# Reshaping a nanobody against a Paracoccaceae OB-fold protein

A tyrosine on a β-strand, with an isoleucine and several acidic side chains nearby, marked the binding site on this target, an OB-fold nucleic acid binding domain-containing protein from Paracoccaceae. All structures and changes in binding described here were computed, not measured at the bench.

Target sequence: MKKAILTSLSLAFPGMAFANLTIADLQPETQVTISGIVDRITDEDTFVLRDDSGEVEIYLGPNLVPVAVGSAVTVSGIVDDGLKLEIYAQSLETSEGETFTFQHDYN

Starting nanobody: QVQLVESGGGLVQPGGSLRLSCVASGFKSGKRRMNWFRQAPGKEREFVAGVSPFGGGTYYADSVKGRFTVSRDDAKNTVYLQMNSLKPEDTGVYYCKRIDMQKGIALWGQGTQVTVSS

Predicted structure:
Amino acid sequence: MKKAILTSLSLAFPGMAFANLTIADLQPETQVTISGIVDRITDEDTFVLRDDSGEVEIYLGPNLVPVAVGSAVTVSGIVDDGLKLEIYAQSLETSEGETFTFQHDYN
Amino acid sequence: QVQLVESGGGLVQPGGSLRLSCVASGFKSGKRRMNWFRQAPGKEREFVAGVSPFGGGTYYADSVKGRFTVSRDDAKNTVYLQMNSLKPEDTGVYYCKRIDMQKGIALWGQGTQVTVSS
């Protein structure tokens, strides 16, 4: 099923074909999708995602971190600012294709 | 409807103390990180302090460390900011904030005025 060559044609531009938004590019109060490595787990519901440009805290609400340190993941969520930027994760996909969706309990 | 309401502001002399409250209604504040920001006239809003749910800790801007303490009472859907050793530069409108995950936007309270003046 890896014959989706047509969808990658517009993405085959040199050096930027599959570049996702980087952590350094994050802006508060935006919806983002960002990829990186789980660098460390800082709380039962929080981990640090790292890419080449930096790191950002990923907050899962009332949900446990479902992946291990070292996992390659793609996180979708909302950027919030405080002391530093963080992402309220709505979903996470592993490099193996497993998808986790996080419910933030109310409203 | 969901809303945040701040209270406890007022006029105080330098060195004094105030305790601000942020009461959440229409949702439970205990499941979200809650942040305090402040805005002085003619300045941008700046982060002051934040508290995470689930024992995840508290966070402070350098300018308030050691003087301010943020806490939460989840049974009352309330976040507090205890402000001690107040200085004139602490003057401003204090807001609490959280993310509204359904709308994908920040939810801000209306603010409470703190004035530190001799």

Residues are numbered sequentially along each chain, not by an antibody convention. The tyrosine was target Y88, and the nanobody initially surrounded it with R32 of CDR1 and I99 and M101 of CDR3. Binder R33 formed salt bridges with target E57 and E86, while binder K97 paired with target D80 and D81. Each candidate was made from, and compared with, the best design so far, called the parent.

## 1. S29R/P53R

The substitutions S29R/P53R, in CDR1 and CDR2, left predicted binding about the same. S29 had made no lasting contact, and R29 only grazed target Y106. P53 had rested against target Y59, which R53 merely brushed. Elsewhere, binder R32 gained a salt bridge to target D105, and binder R33 settled against target Y59. Neither new arginine found an acidic partner, and the starting design remained the parent.

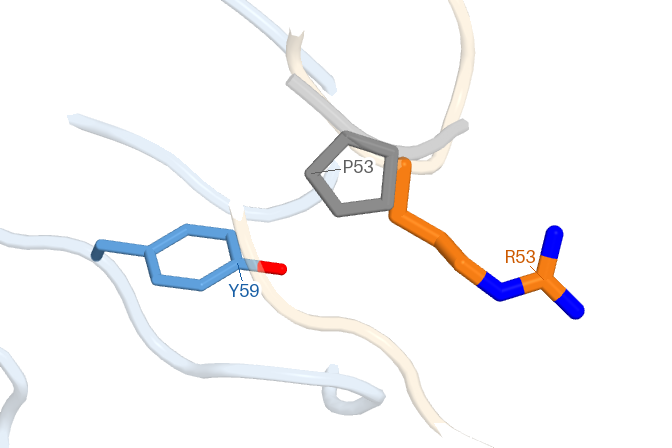
P53R is shown beside target Y59, with the old side chain in gray, the new one in orange and the target in blue. Only one of the repeated predictions is pictured each time, with dashes for its possible hydrogen bonds; only those that persist from model to model count as bonds in the text.

## 2. N35K

With N35K in CDR1, the nanobody was predicted to bind far better. The asparagine had only skimmed target D80, D81 and G82. The lysine formed salt bridges with target D80 and E86, donated a hydrogen bond to the D81 backbone and lay against G82. Binder R33 also gained contact with target Y59, while binder R32 lost its hydrogen bond to the backbone of target H104.

Lysine probably helped by carrying a positive charge into an acidic cluster that the short, neutral asparagine could hardly reach. This candidate became the parent.

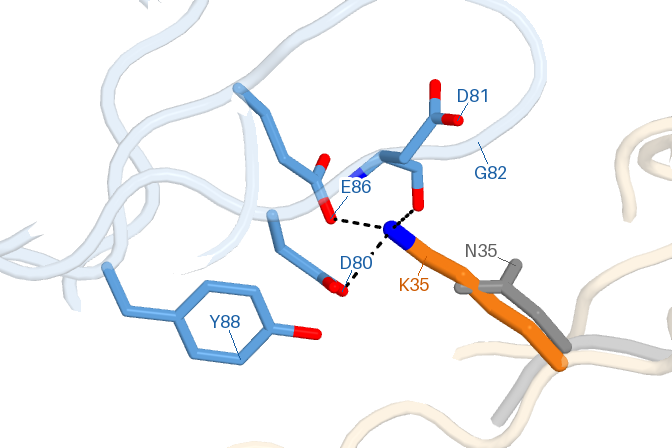
N35K is shown with target D80, D81, G82, E86 and Y88.

## 3. R32S/R33T

The CDR1 pair R32S/R33T ranked worse and was dropped. R32 had made only glancing contacts in this parent, and S32 held none. R33 had bridged to target E57 and E86 and leaned on Y59, whereas T33 just grazed target Y88. Binder W108 gained contact with target E29. The lost salt bridges were a plausible cause, although the two substitutions were not tested separately.

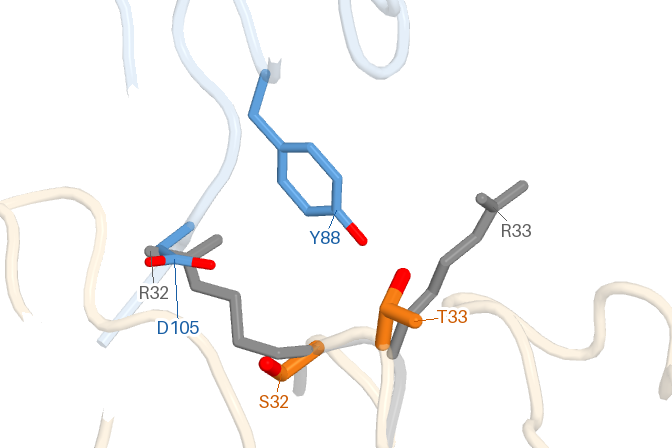
R32S/R33T is shown near target Y88 and D105, with the old binder laid onto the new pose.

## 4. K35N/D100V

Combining K35N with D100V in CDR3 had a strongly negative predicted effect, and the parent was kept. The nanobody could no longer be placed reliably on the target, so its new contacts could not be read. Binder D100 had only brushed target I78 and N107. Giving up the K35 salt bridges was the likelier explanation, given candidate 2, but the valine may have contributed.

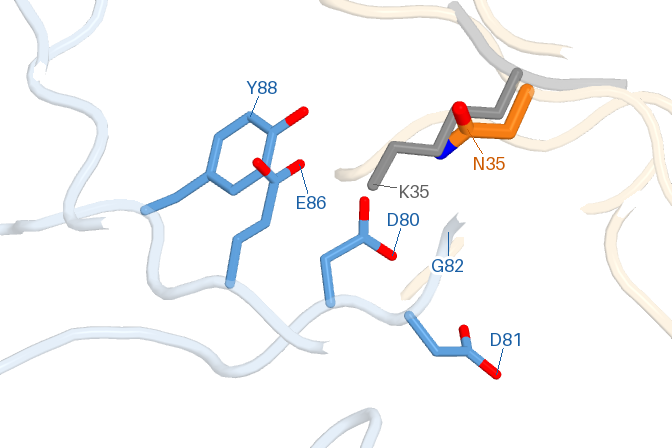
K35N is shown with target D80, D81, G82, E86 and Y88.

## 5. F54H

F54H, in CDR2, was expected to hurt binding and was not adopted. Neither the phenylalanine nor the more polar histidine kept a stable contact with the target, and binder K97 even gained a salt bridge to target E29. The contacts did not explain the decline.

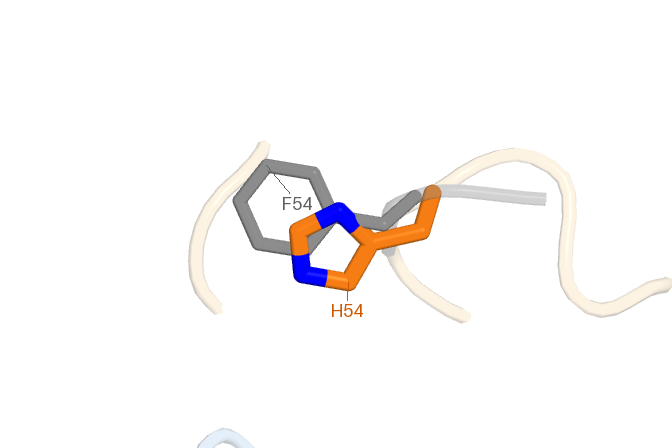
F54H is shown with no target residue close enough to be drawn.

## 6. G30P/K35R

The candidate carrying G30P/K35R in CDR1 ranked far worse and was discarded. No trustworthy arrangement of the complex emerged. G30 had made no persistent contact, while K35 had engaged target D80, D81, G82 and E86. Arginine preserved the charge, but its broad guanidinium group may not have fitted where the lysine did. Proline could equally have distorted the loop by restricting a flexible glycine position.

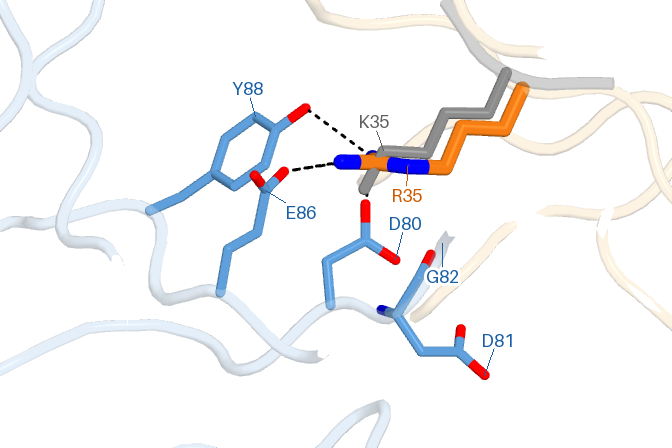
K35R is shown among target D80, D81, G82, E86 and Y88.

## 7. R33D

Reversing a CDR1 charge with R33D gave a design predicted to bind worse. The arginine's salt bridges to target E57 and E86 disappeared, along with its packing against target Y59. The aspartate instead put a negative charge near E86. Lost attraction and added repulsion probably both counted, consistent with candidate 3, and the parent kept R33.

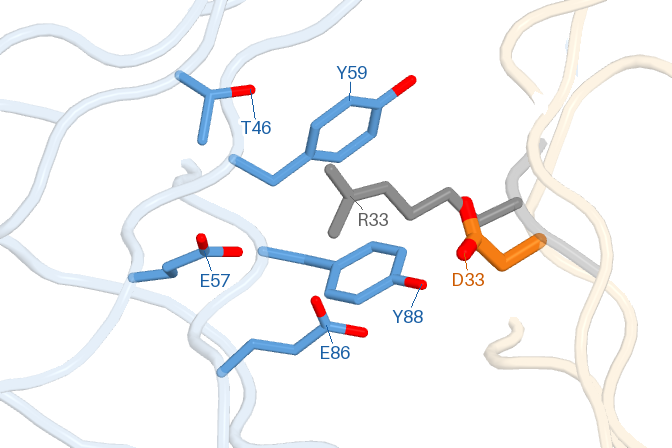
R33D is shown with target E57, Y59, E86 and Y88.

## 8. R32N/I99T

The predicted effect of R32N/I99T was negative, so neither was retained. N32 lost the light contacts of the arginine. In CDR3, I99 had covered target I78, D80 and Y88, and T99 still met I78 and Y88 while hydrogen bonding to D80. Binder K97 gained a salt bridge to target E29, and binder M101 a backbone hydrogen bond to target Q90. These polar additions may not have repaid the loss of nonpolar surface, though R32N could also have been responsible.

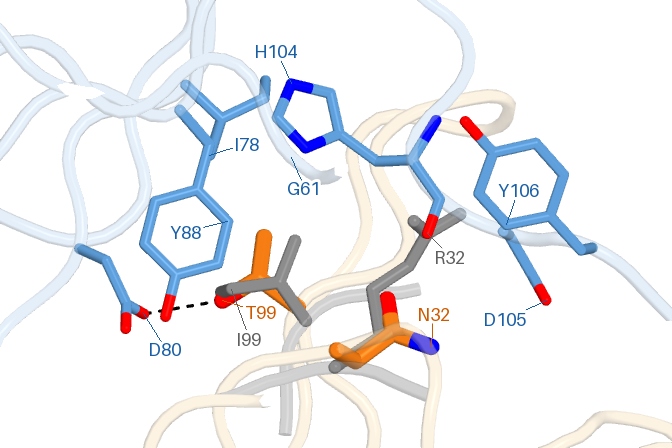
R32N/I99T is shown with target I78, D80, Y88, H104 and Y106.

## 9. Q102D

Q102D, in CDR3, made no clear difference to the ranking. The glutamine had lain against target Y106 and hydrogen bonded to N107, and the aspartate kept neither interaction. These contacts with the target's C-terminal tail therefore seemed to contribute little. The parent was unchanged.

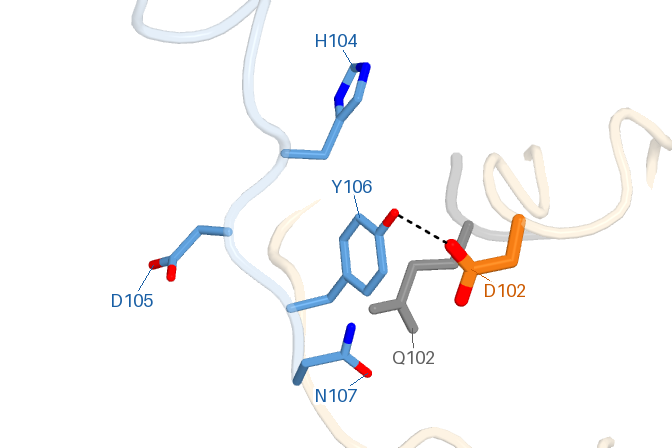
Q102D is shown beside target H104, D105, Y106 and N107.

## 10. S29L

With S29L in CDR1, the design ranked worse and was set aside. Neither side chain engaged the target consistently. Farther away, binder I99 lost its packing against target Y88, while binder R32 gained a salt bridge to target D105 and binder M101 a backbone hydrogen bond to target Q90. The cost may have been indirect, since nothing at position 29 itself accounted for it.

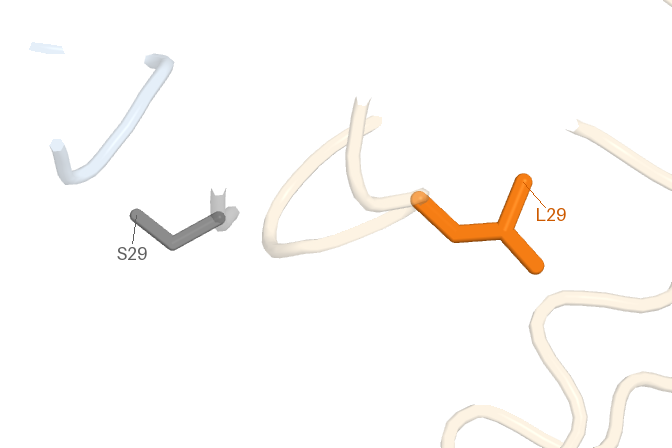
S29L is shown with the old binder laid onto the new pose and no target residue near enough to draw.

## 11. F54H/G104I

F54H/G104I, spanning CDR2 and CDR3, was predicted to bind better. Binder G104 had scarcely reached target I78. The isoleucine packed against target Q31, I78 and Q90, and its backbone hydrogen bonded to Q31. Binder H54 now touched target Y106, where F54 had lacked a partner. Framework W108 met target E29, and binder M101 left target I78.

F54H alone had ranked worse on the same parent, so the gain pointed to G104I, whether independently or together with the histidine. A branched nonpolar side chain probably covered strand surface that glycine could not. Both substitutions passed into the new parent.

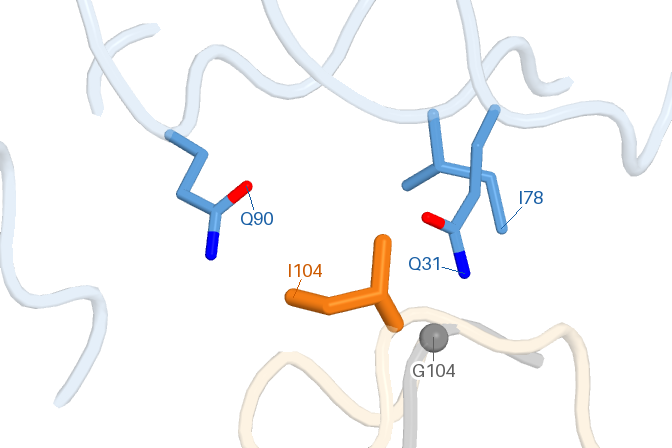
G104I is shown with target Q31, I78 and Q90.

## 12. I99K/A106L

The CDR3 pair I99K/A106L was expected to hurt binding greatly and was not kept. K99 retained the isoleucine's contacts with target I78 and Y88, but lost D80 and formed no salt bridge. L106 extended beyond the alanine's partner, target E29, onto I78 and D80. Meanwhile binder I104 lost its hold on target Q31, and binder M101 came away from target Q90. An unpaired charge, crowding by the leucine or both may have unsettled the loop.

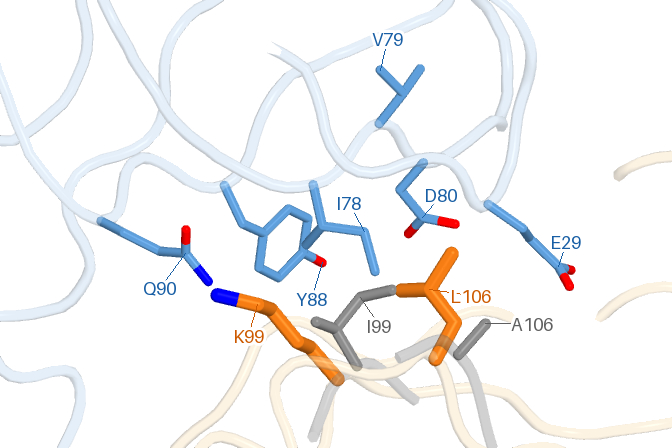
I99K/A106L is shown with target E29, I78, D80, Y88 and Q90.

## 13. Y59L/I99R

The binder substitutions Y59L/I99R ranked about level with the parent, which stayed in place. In CDR2, L59 packed against target L83, which the tyrosine had only brushed. R99 preserved the isoleucine's packing and added salt bridges to target E29 and D80. Among other shifts, binder K97 traded its salt bridge with target D81 for a hydrogen bond to that residue's backbone. Binder I104 reached target E29 but lost its hydrogen bond to Q31 and its contact with Q90. Gains and losses appeared to cancel.

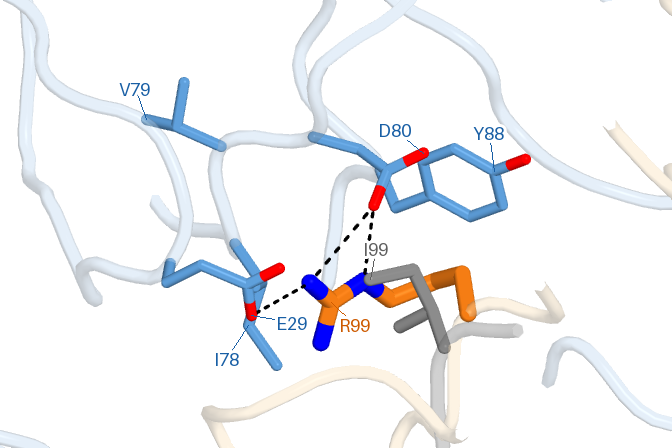
I99R is shown with target E29, I78, V79, D80 and Y88.

## 14. M101F

M101F, in CDR3, ranked far worse, and the methionine stayed. The phenylalanine kept the contacts with target Y88, Q90 and H104 and added I78. Although some contacts appeared elsewhere, binder I99 lost target Y88, and binder I104 lost both its hydrogen bond to target Q31 and its packing against Q90. The rigid ring probably displaced neighbours that the flexible methionine had accommodated.

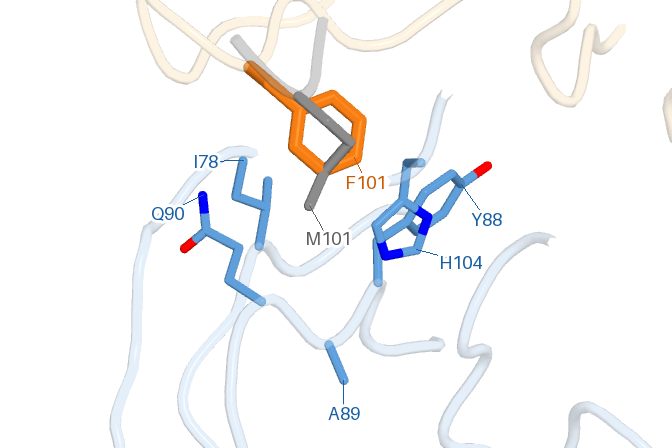
M101F is shown with target I78, Y88, Q90 and H104.

## 15. R33K

For R33K in CDR1, the predicted effect was positive. Like the arginine, the lysine lay against target Y59 and Y88 and formed a salt bridge with E86, but it gave up the bridge to E57. The contacts alone therefore did not explain the gain. One possibility was that a smaller charged group sat more comfortably beside the tyrosines. This candidate became the parent.

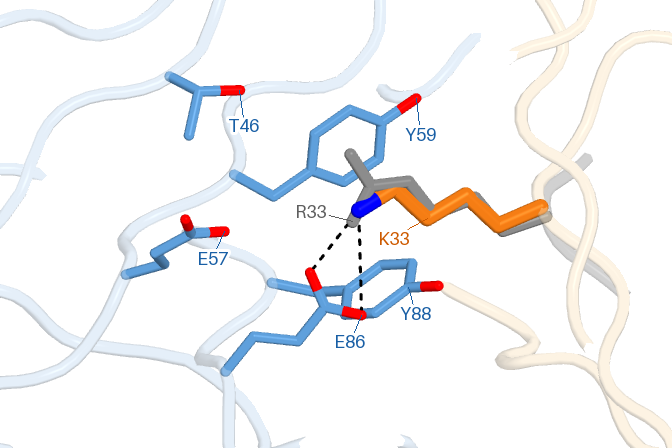
R33K is shown with target E57, Y59, E86 and Y88.

## 16. M101Y

The M101Y candidate was predicted to bind far worse and was rejected. The tyrosine kept target Y88 and H104, lost Q90 and reached toward target Y59, G61 and Y106. Binder K97 gained a salt bridge to target E29, but binder I104 again lost its backbone hydrogen bond to target Q31. Both aromatic replacements broke that bond, suggesting that a ring here disturbed the seating of CDR3.

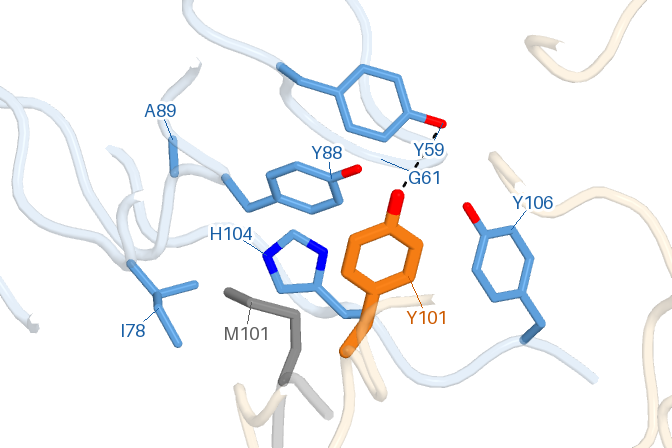
M101Y is shown with target Y59, G61, Y88, H104 and Y106.

## 17. I104V

Shortening a CDR3 side chain with I104V was predicted to be neutral. Valine reproduced the isoleucine's packing against target Q31, I78 and Q90, as well as the backbone hydrogen bond to Q31. The extra carbon of isoleucine thus seemed dispensable, but without a gain the parent kept I104.

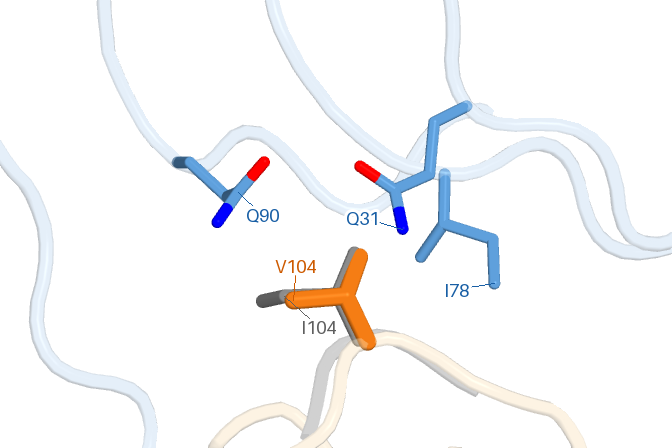
I104V is shown beside target Q31, I78 and Q90.

## 18. A106F

A106F, in CDR3, ranked worse and was not carried forward. Alanine had touched only target E29, while phenylalanine also spread over I78, V79 and D80. Binder K97 gained a salt bridge to target E29, and binder K33 shifted its packing from target Y88 to E86. Binder I99 and M101 lost target D80 and Q90, respectively. As may have happened with leucine in candidate 12, the larger side chain seemed to gain contacts at its neighbours' expense.

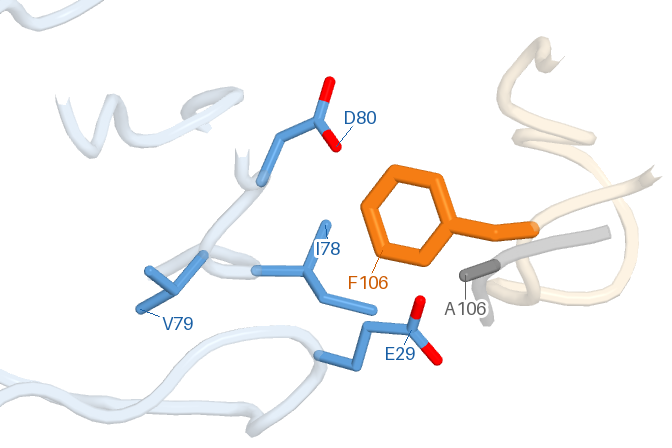
A106F is shown with target E29, I78, V79 and D80.

## The resulting design

The best design overall was candidate 15, which carried R33K/N35K/F54H/G104I. It was predicted to bind far better than the starting nanobody, and its interface was modelled with confidence.

Final sequence: QVQLVESGGGLVQPGGSLRLSCVASGFKSGKRKMKWFRQAPGKEREFVAGVSPHGGGTYYADSVKGRFTVSRDDAKNTVYLQMNSLKPEDTGVYYCKRIDMQKIIALWGQGTQVTVSS

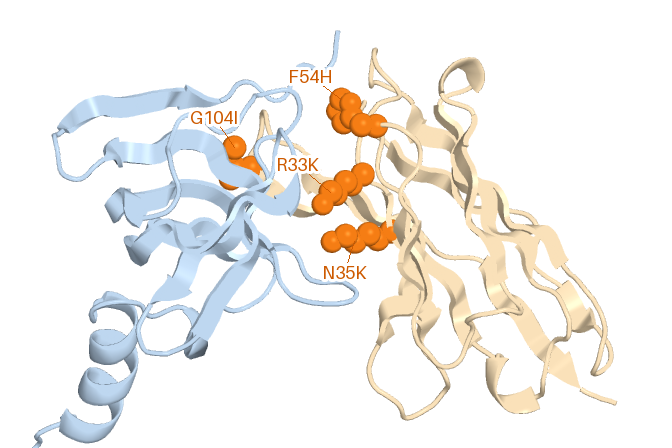
The whole final complex is shown with the target in pale blue, the binder in pale orange and the side chains that differ from the start as orange spheres.

## What this target wants from a binder

The predictions favored positive charges placed directly against the target's acidic cluster. Binder K35, paired with target D80 and E86, gave the clearest gain, and binder K97 accompanied it at target D80 and D81. At binder position 33, lysine ranked above arginine, and arginine above aspartate.

Beside those charges, the predictions favored nonaromatic packing from CDR3 over target I78, Y88 and Q90. That meant isoleucine at binder position 99 (arginine was tolerated alongside Y59L), flexible methionine at 101, and isoleucine or valine at 104, with its backbone hydrogen bonded to target Q31. Small alanine suited binder position 106. Framework F37, F47 and W108 completed the interface at target D81, G82, L83 and E29, though they were never varied.

The predictions argued against giving up binder K35, placing an acid at 33, or putting aromatic rings at 101 or 106. Extra contacts from a larger side chain were a poor guide to predicted binding when neighbouring residues lost their own.